Changes to a minibinder against a Shewanella DUF1488 domain-containing protein

The target is a DUF1488 domain-containing protein from Shewanella.

Target sequence: MNQSVIFGDSCQWDTDRSSVHFVAQQQGMTIDCYINLAALLALSGLEEAQPQQVIALFEQFRFDIEDRAQELIDQEAVDEQGCLVINSI

Starting binder sequence: SILRFLLRLFRRIFRRFRGGNGADRQAFKRGLFRVENYPFDDEDLELFEEFINAAGNKEDFVEAFYEFIQQLRENRRRKRRERRRREQQ

Every structure and binding outcome here comes from computation, and none has been measured in an experiment.

Variant 1. Val35, in the binder's second helix, rests against the target's Phe63. What does V35L do to the starting design? Prediction: The variant is a better predicted binder and becomes the working design. Leu35 keeps the contact with Phe63, and its longer nonpolar side chain probably fits the ring more closely.

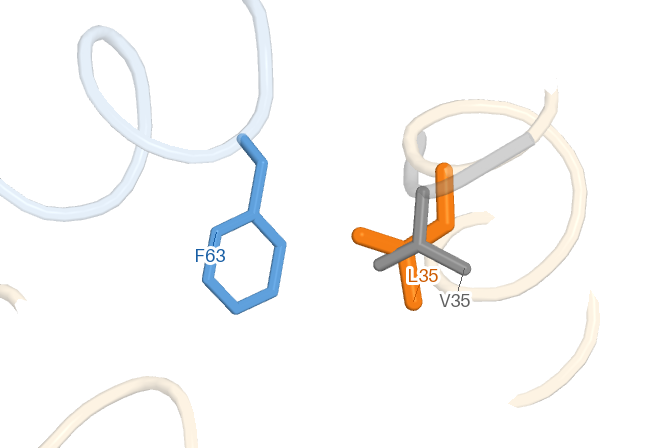
V35L beside target Phe63, with the old side chain in gray, the new one in orange and the target in blue. Each close-up shows one of several predicted models, with close polar atoms joined by dashes; some don't hold up in repeat predictions, and the text doesn't count them.

Variant 2. Binder Arg34, in the same helix, forms salt bridges with target Asp9 and Glu66 and a hydrogen bond to the Gly8 backbone, but lies against the like-charged Arg62. What follows from R34E? Prediction: Predicted binding is essentially unchanged, and the working design stays. Glu34 lies against target Arg62 and Phe63, uncomfortably near Glu66, while binder Arg30 takes over the salt bridge to Glu66. With both charges present on the target here, the reversal may just trade one repulsion for another.

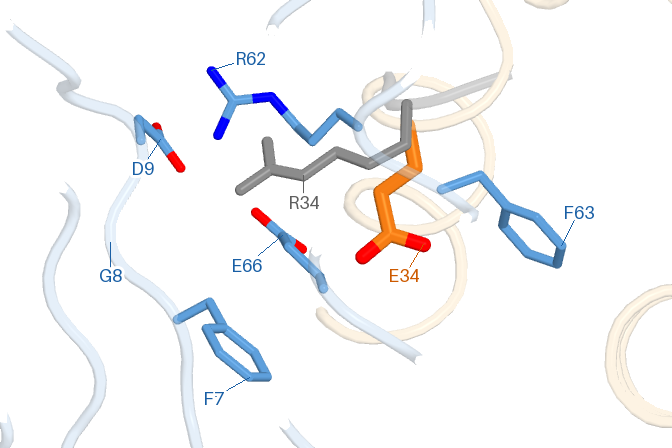
R34E with target Gly8, Asp9, Arg62, Phe63 and Glu66.

Variant 3. In the binder's fourth helix, Arg76 grazes target Phe63 and Asp64, and Arg77 forms salt bridges with Asp67 and Glu71. How do R76D and R77L fare together? Prediction: Predicted binding is far weaker, and the pair is dropped. No reliable bound arrangement emerges. Removing positive charges and adding a negative one probably suits this acidic surface badly, though the two effects cannot be separated.

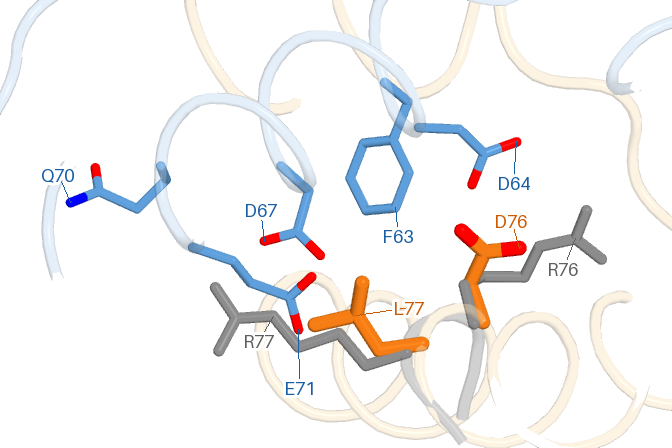
R76D and R77L, overlaid on the earlier pose, with target Phe63, Asp64, Asp67 and Glu71.

Variant 4. Earlier in that helix, binder Ile69 brushes target Phe63 and Leu72 sits against it. What happens with I69A and L72K? Prediction: This is a much poorer predicted binder and is set aside. Its position on the target is uncertain. Shrinking one side chain and charging the other could spoil the nonpolar cover around the ring.

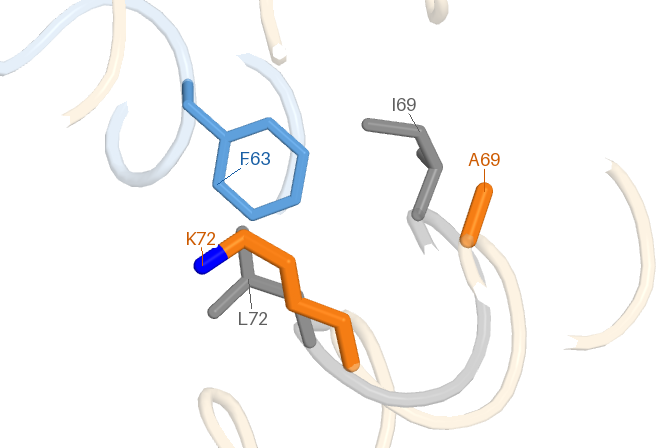
I69A and L72K with target Phe63.

Variant 5. Binder Arg30, in the second helix, pairs with target Asp9. Arg80, in the fourth, pairs with Asp64, Asp67 and Glu71 and touches Ile89. What is the effect of R30Y with R80E? Prediction: The modelled interaction gets much weaker, so neither change is kept. There is no dependable complex to inspect. Tyrosine cannot form the salt bridge at 30, and glutamate at 80 would face acids, so either could be responsible.

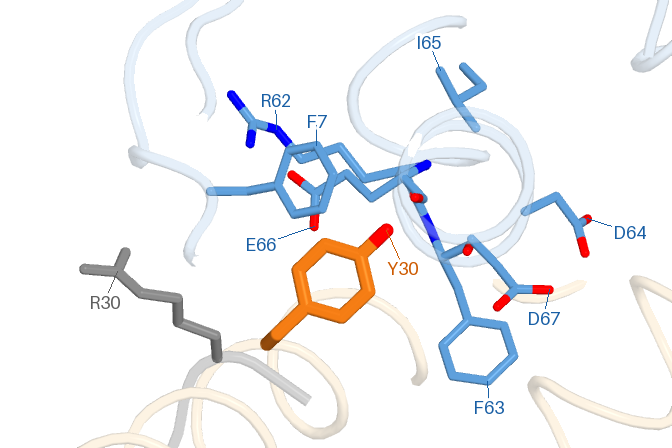
R30Y, overlaid on the earlier pose, with target Phe7, Arg62 and Glu66.

Variant 6. Pro39, in a binder loop, lies against target Phe61, while binder Ile69 has only a light touch on Phe63. What do P39K and I69G do? Prediction: Predicted binding is reduced, and the working design stands. Lys39 contacts target Gln60 instead of Phe61, and Gly69 remains at the edge of Phe63. Binder Arg76 and Arg80 gain packing, but Leu35 leaves Phe63 and Tyr38 no longer lies against Asp64. Both changes add backbone flexibility and remove nonpolar surface, which may loosen the fit.

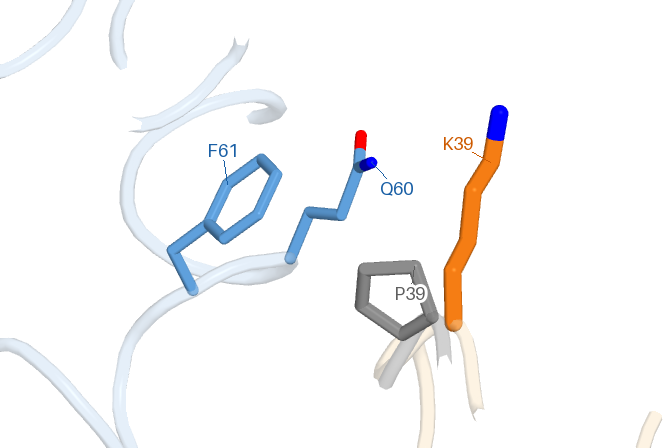
P39K with target Gln60 and Phe61.

Variant 7. Binder Arg80 still pairs with target Asp64, Asp67 and Glu71 and touches Ile89. How does R80Y fare alone? Prediction: The change is predicted to be very harmful and is discarded. The binder no longer has a well-defined placement. A large, rigid ring may fit this spot poorly, and it would offer little in return for the lost salt bridges.

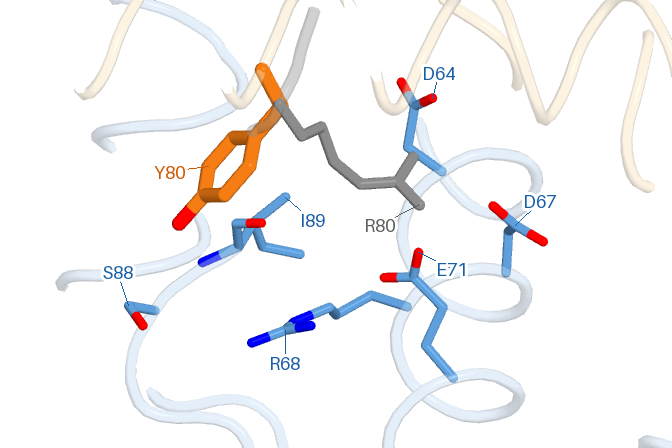
R80Y, overlaid on the earlier pose, with target Asp64, Asp67, Glu71 and Ile89.

Variant 8. Binder Arg34 bonds to target Gly8, Asp9 and Glu66 while lying against Arg62. Lys58, in a binder loop, has no lasting target contact. What comes of R34I with K58N? Prediction: Predicted binding is much stronger, and both changes enter the working design. Ile34 rests on target Arg62 and Phe63, and Asn58 makes no stable contact. Binder Arg30 picks up the Gly8 backbone and Glu66, though it also nears Arg62. Unlike arginine or glutamate, isoleucine can cover this patch without meeting a like charge. That is a plausible explanation, but neither change is tested alone.

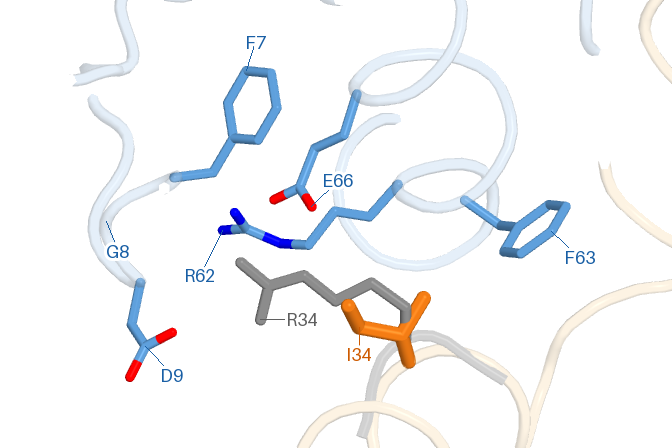
R34I with target Gly8, Asp9, Arg62, Phe63 and Glu66.

Variant 9. Binder loop residue Tyr38 lies on target Phe63 and Asp64 and hydrogen-bonds to the latter. Arg84, in the fourth helix, bonds to the target's Ile89 backbone near the like-charged Arg68. What do Y38M and R84I do? Prediction: Predicted binding is improved, and the pair is carried forward. Met38 keeps the Phe63 contact, while Ile84 only skims Ile89. Binder Arg73 and Arg76 settle onto Phe63, and Arg76 also onto Asp64, although Leu35 loses Phe63 and Arg80 loses Glu71. Flexible methionine may leave more room for the fourth helix, but this variant alone cannot divide the credit.

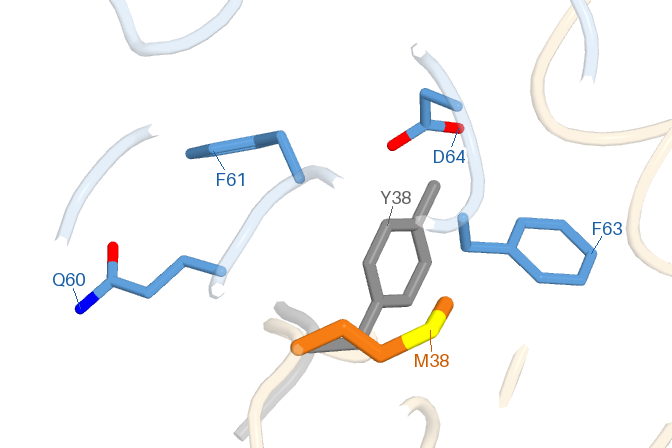
Y38M with target Gln60, Phe61, Phe63 and Asp64.

Variant 10. Binder Arg30 now bonds to the backbone of target Phe7 and Gly8 and pairs with Asp9 and Glu66. Arg80 pairs with Asp64 and Asp67 and touches Ile89. What happens with R30Y and R80P? Prediction: The result is a far poorer predicted binder, which is not kept. No trustworthy binding geometry is found. Tyrosine would give up the salt bridges at 30 and proline could distort the fourth helix, so the cause is ambiguous.

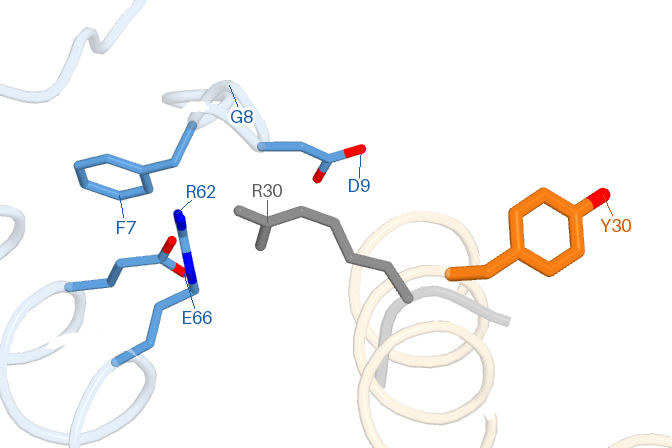
R30Y with target Phe7, Gly8, Asp9, Arg62 and Glu66.

Variant 11. Binder Met38 rests on target Phe63. What does M38Y do, with Ile84 left in place? Prediction: Predicted binding is greatly reduced, so methionine stays. Tyr38 regains its hydrogen bond to target Asp64 and binder Leu35 returns to Phe63, but Arg76 stops lying against those two target residues. This isolates position 38 and points to Y38M as the useful change in variant 9. Making room for Arg76 seems to matter more than tyrosine's hydrogen bond.

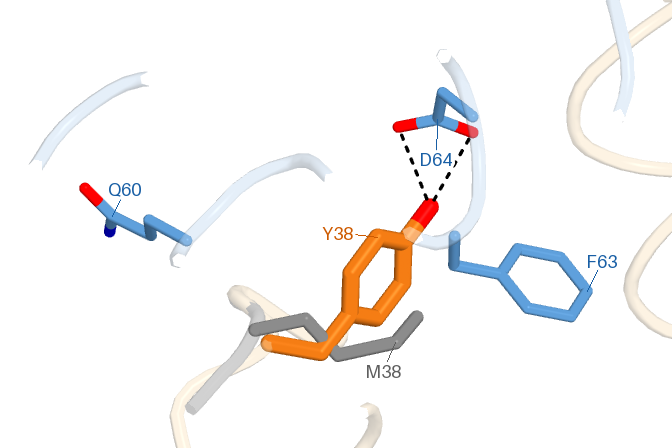
M38Y with target Gln60, Phe63 and Asp64.

Variant 12. Binder Ile69 now sits against target Phe63, and Ile84 just reaches Ile89. How do I69F and I84V fare? Prediction: The modelled interaction gets weaker, and both isoleucines are retained. Phe69 still contacts Phe63, Val84 has no persistent partner, and binder Pro39 gains a contact with target Gln60. These small shifts do not clearly explain the loss.

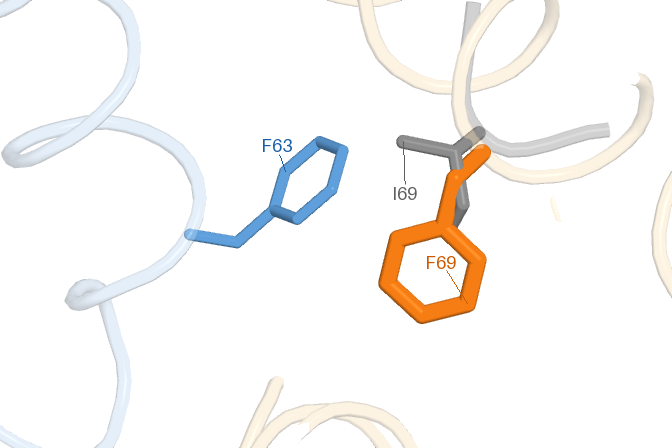
I69F with target Phe63.

Variant 13. Binder Arg76 lies along target Phe63 and Asp64 and forms a salt bridge with Asp64. What is the effect of R76M? Prediction: Predicted binding is far weaker, and the change is rejected. The model cannot place the binder with confidence. Methionine offers a similar long, nonpolar stem without the charged tip, so the positive charge is probably what matters.

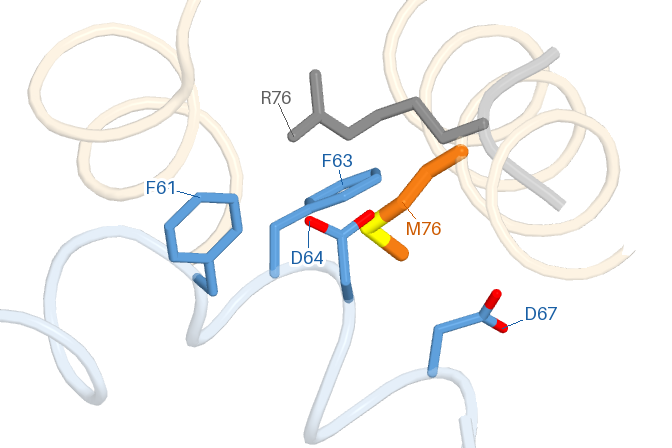
R76M, overlaid on the earlier pose, with target Phe61, Phe63, Asp64 and Asp67.

Variant 14. Phe33, in the binder's second helix, has a glancing contact with target Glu59. What does F33R do? Prediction: The change is predicted to be harmless but of no clear benefit, and is not adopted. Arg33 forms a salt bridge with target Asp9. That may add little because binder Arg30 already pairs with the same acid.

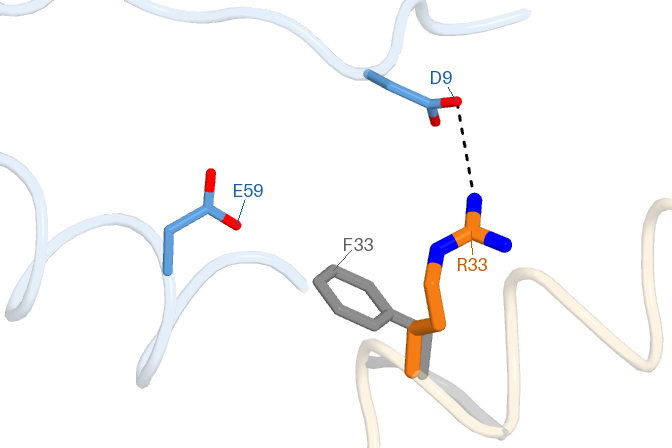
F33R with target Asp9 and Glu59.

Variant 15. Binder Arg80 pairs with target Asp64 and Asp67 and touches Ile89. What follows from R80I? Prediction: The change is predicted to be helpful and joins the working design. Ile80 nestles against target Leu43 and Asp64. Binder Arg81 gains a salt bridge to Glu71, and Arg83 moves its hydrogen bonding from the Ile89 backbone to those of Ala42 and Leu43. Arg76 loses some packing on Asp64 but keeps its salt bridge. A compact nonpolar group apparently fits here while neighbouring arginines serve the acids. Tyrosine may have been too bulky, though it was tried in an earlier design.

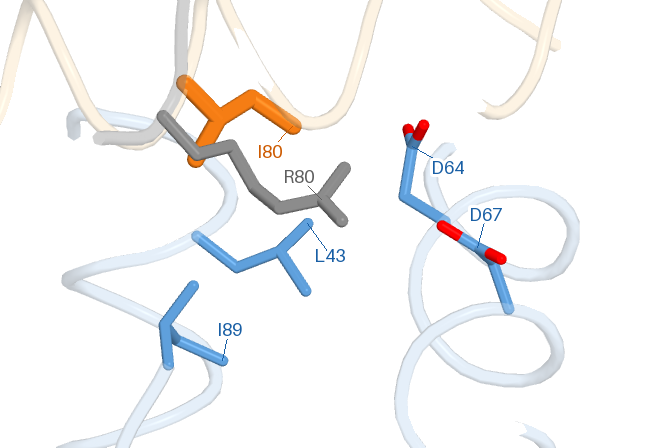
R80I with target Leu43, Asp64, Asp67 and Ile89.

Variant 16. Lys79, in the binder's fourth helix, has no consistent contact with the target. What happens with K79A? Prediction: Predicted binding is about the same, and the working design is left as it is. Ala79 makes no lasting contact either, and it suits a helix, so there is probably little to gain or lose.

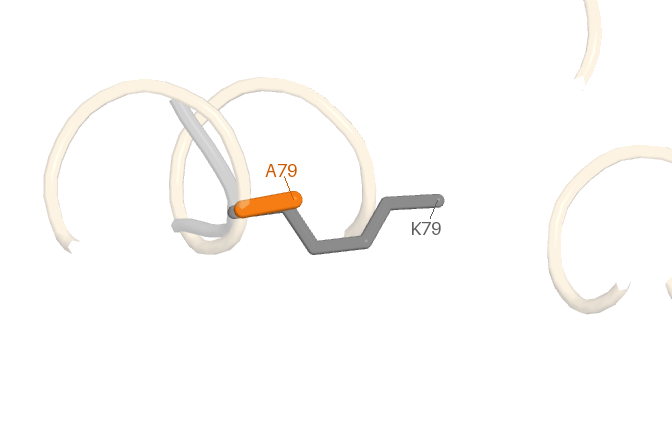
K79A, with no target residue close enough to be drawn.

Variant 17. Binder Arg76 rests on target Phe63 and pairs with Asp64, while Arg77 pairs with Asp67 and Glu71. What do R76E and R77I do? Prediction: The pair is predicted to be strongly harmful and is dropped. No convincing complex forms in the model. As in variant 3, the likely problem is lost charge complementarity. Since removing the charge at 76 was damaging by itself, the separate importance of Arg77 remains unknown.

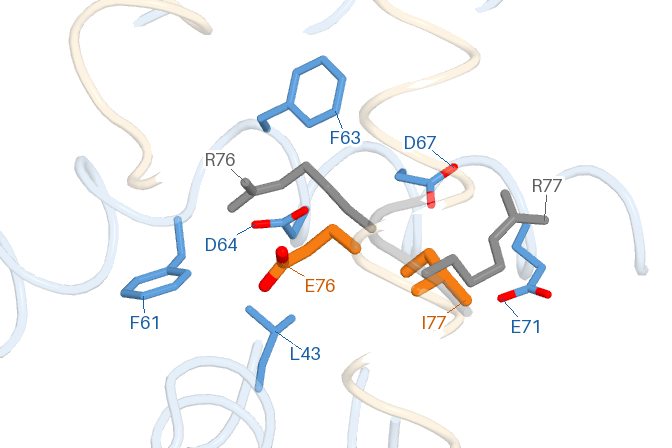
R76E and R77I, overlaid on the earlier pose, with target Phe63, Asp64, Asp67 and Glu71.

Variant 18. Binder Ile34 lies against target Arg62 and Phe63, and Leu72 also meets Phe63. How does I34Q with L72F fare? Prediction: The modelled interaction gets far weaker, and neither change is taken up. The bound position becomes unreliable. Glutamine would bring a polar group beside the ring, and phenylalanine might crowd it. Either or both could be at fault.

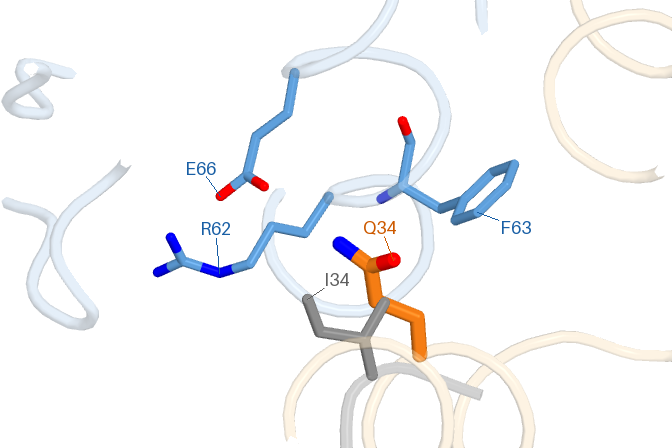
I34Q, overlaid on the earlier pose, with target Arg62, Phe63 and Glu66.

Variant 19. Binder Arg15, in the first helix, and Asp42, in the third, have no regular target partners. What is the effect of R15E with D42E? Prediction: Predicted binding is effectively unchanged, so the working design stays. Neither glutamate engages the target, which probably explains why even a charge reversal is tolerated.

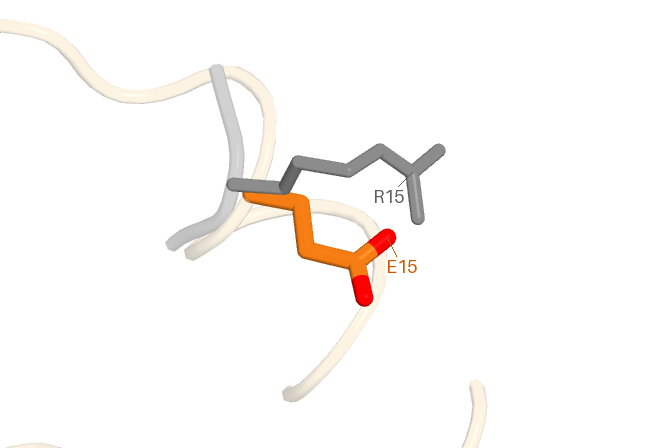
R15E, with no target residue near enough to be shown.

The best design overall is variant 15, which carries R34I, V35L, Y38M, K58N, R80I and R84I. It is a far better predicted binder than the starting design, and its interface is modelled with confidence.

Final binder sequence: SILRFLLRLFRRIFRRFRGGNGADRQAFKRGLFILENMPFDDEDLELFEEFINAAGNNEDFVEAFYEFIQQLRENRRRKIRERIRREQQ

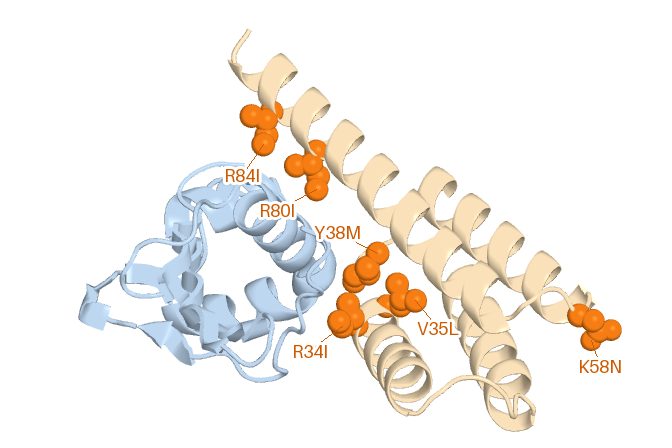
The whole final complex, with the target in pale blue, the binder in pale orange and the side chains that differ from the start as orange spheres.

Against this target, the predictions favor a close-fitting cover for Phe63, made by binder Ile34, Met38, Ile69, Leu72 and the stems of Arg73 and Arg76, with Pro39 on nearby Phe61. Methionine is strongly preferred to tyrosine at 38. Leu35 helps early, although it is no longer a steady contact at the end.

Around that centre, the predictions favor positive charges facing the target's acids. Binder Arg76, paired with Asp64, has the clearest support. Arg30 serves Asp9 and Glu66, Arg77 serves Asp67 and Glu71, and Arg81 also reaches Glu71, though none of these three is tested alone. Near target Ala42 and Leu43, the preference is for a compact nonpolar residue at binder position 80, accompanied by backbone hydrogen bonds from Arg83 and packing from Ile84.

The predictions argue against removing the charge at binder position 76 and against tyrosine at 38 or 80. Paired changes also counsel caution with tyrosine at 30, acid or proline at 80, and changes of size or polarity at 39, 69 and 72. An extra salt bridge from position 33 and changes away from the contact surface bring no clear predicted gain.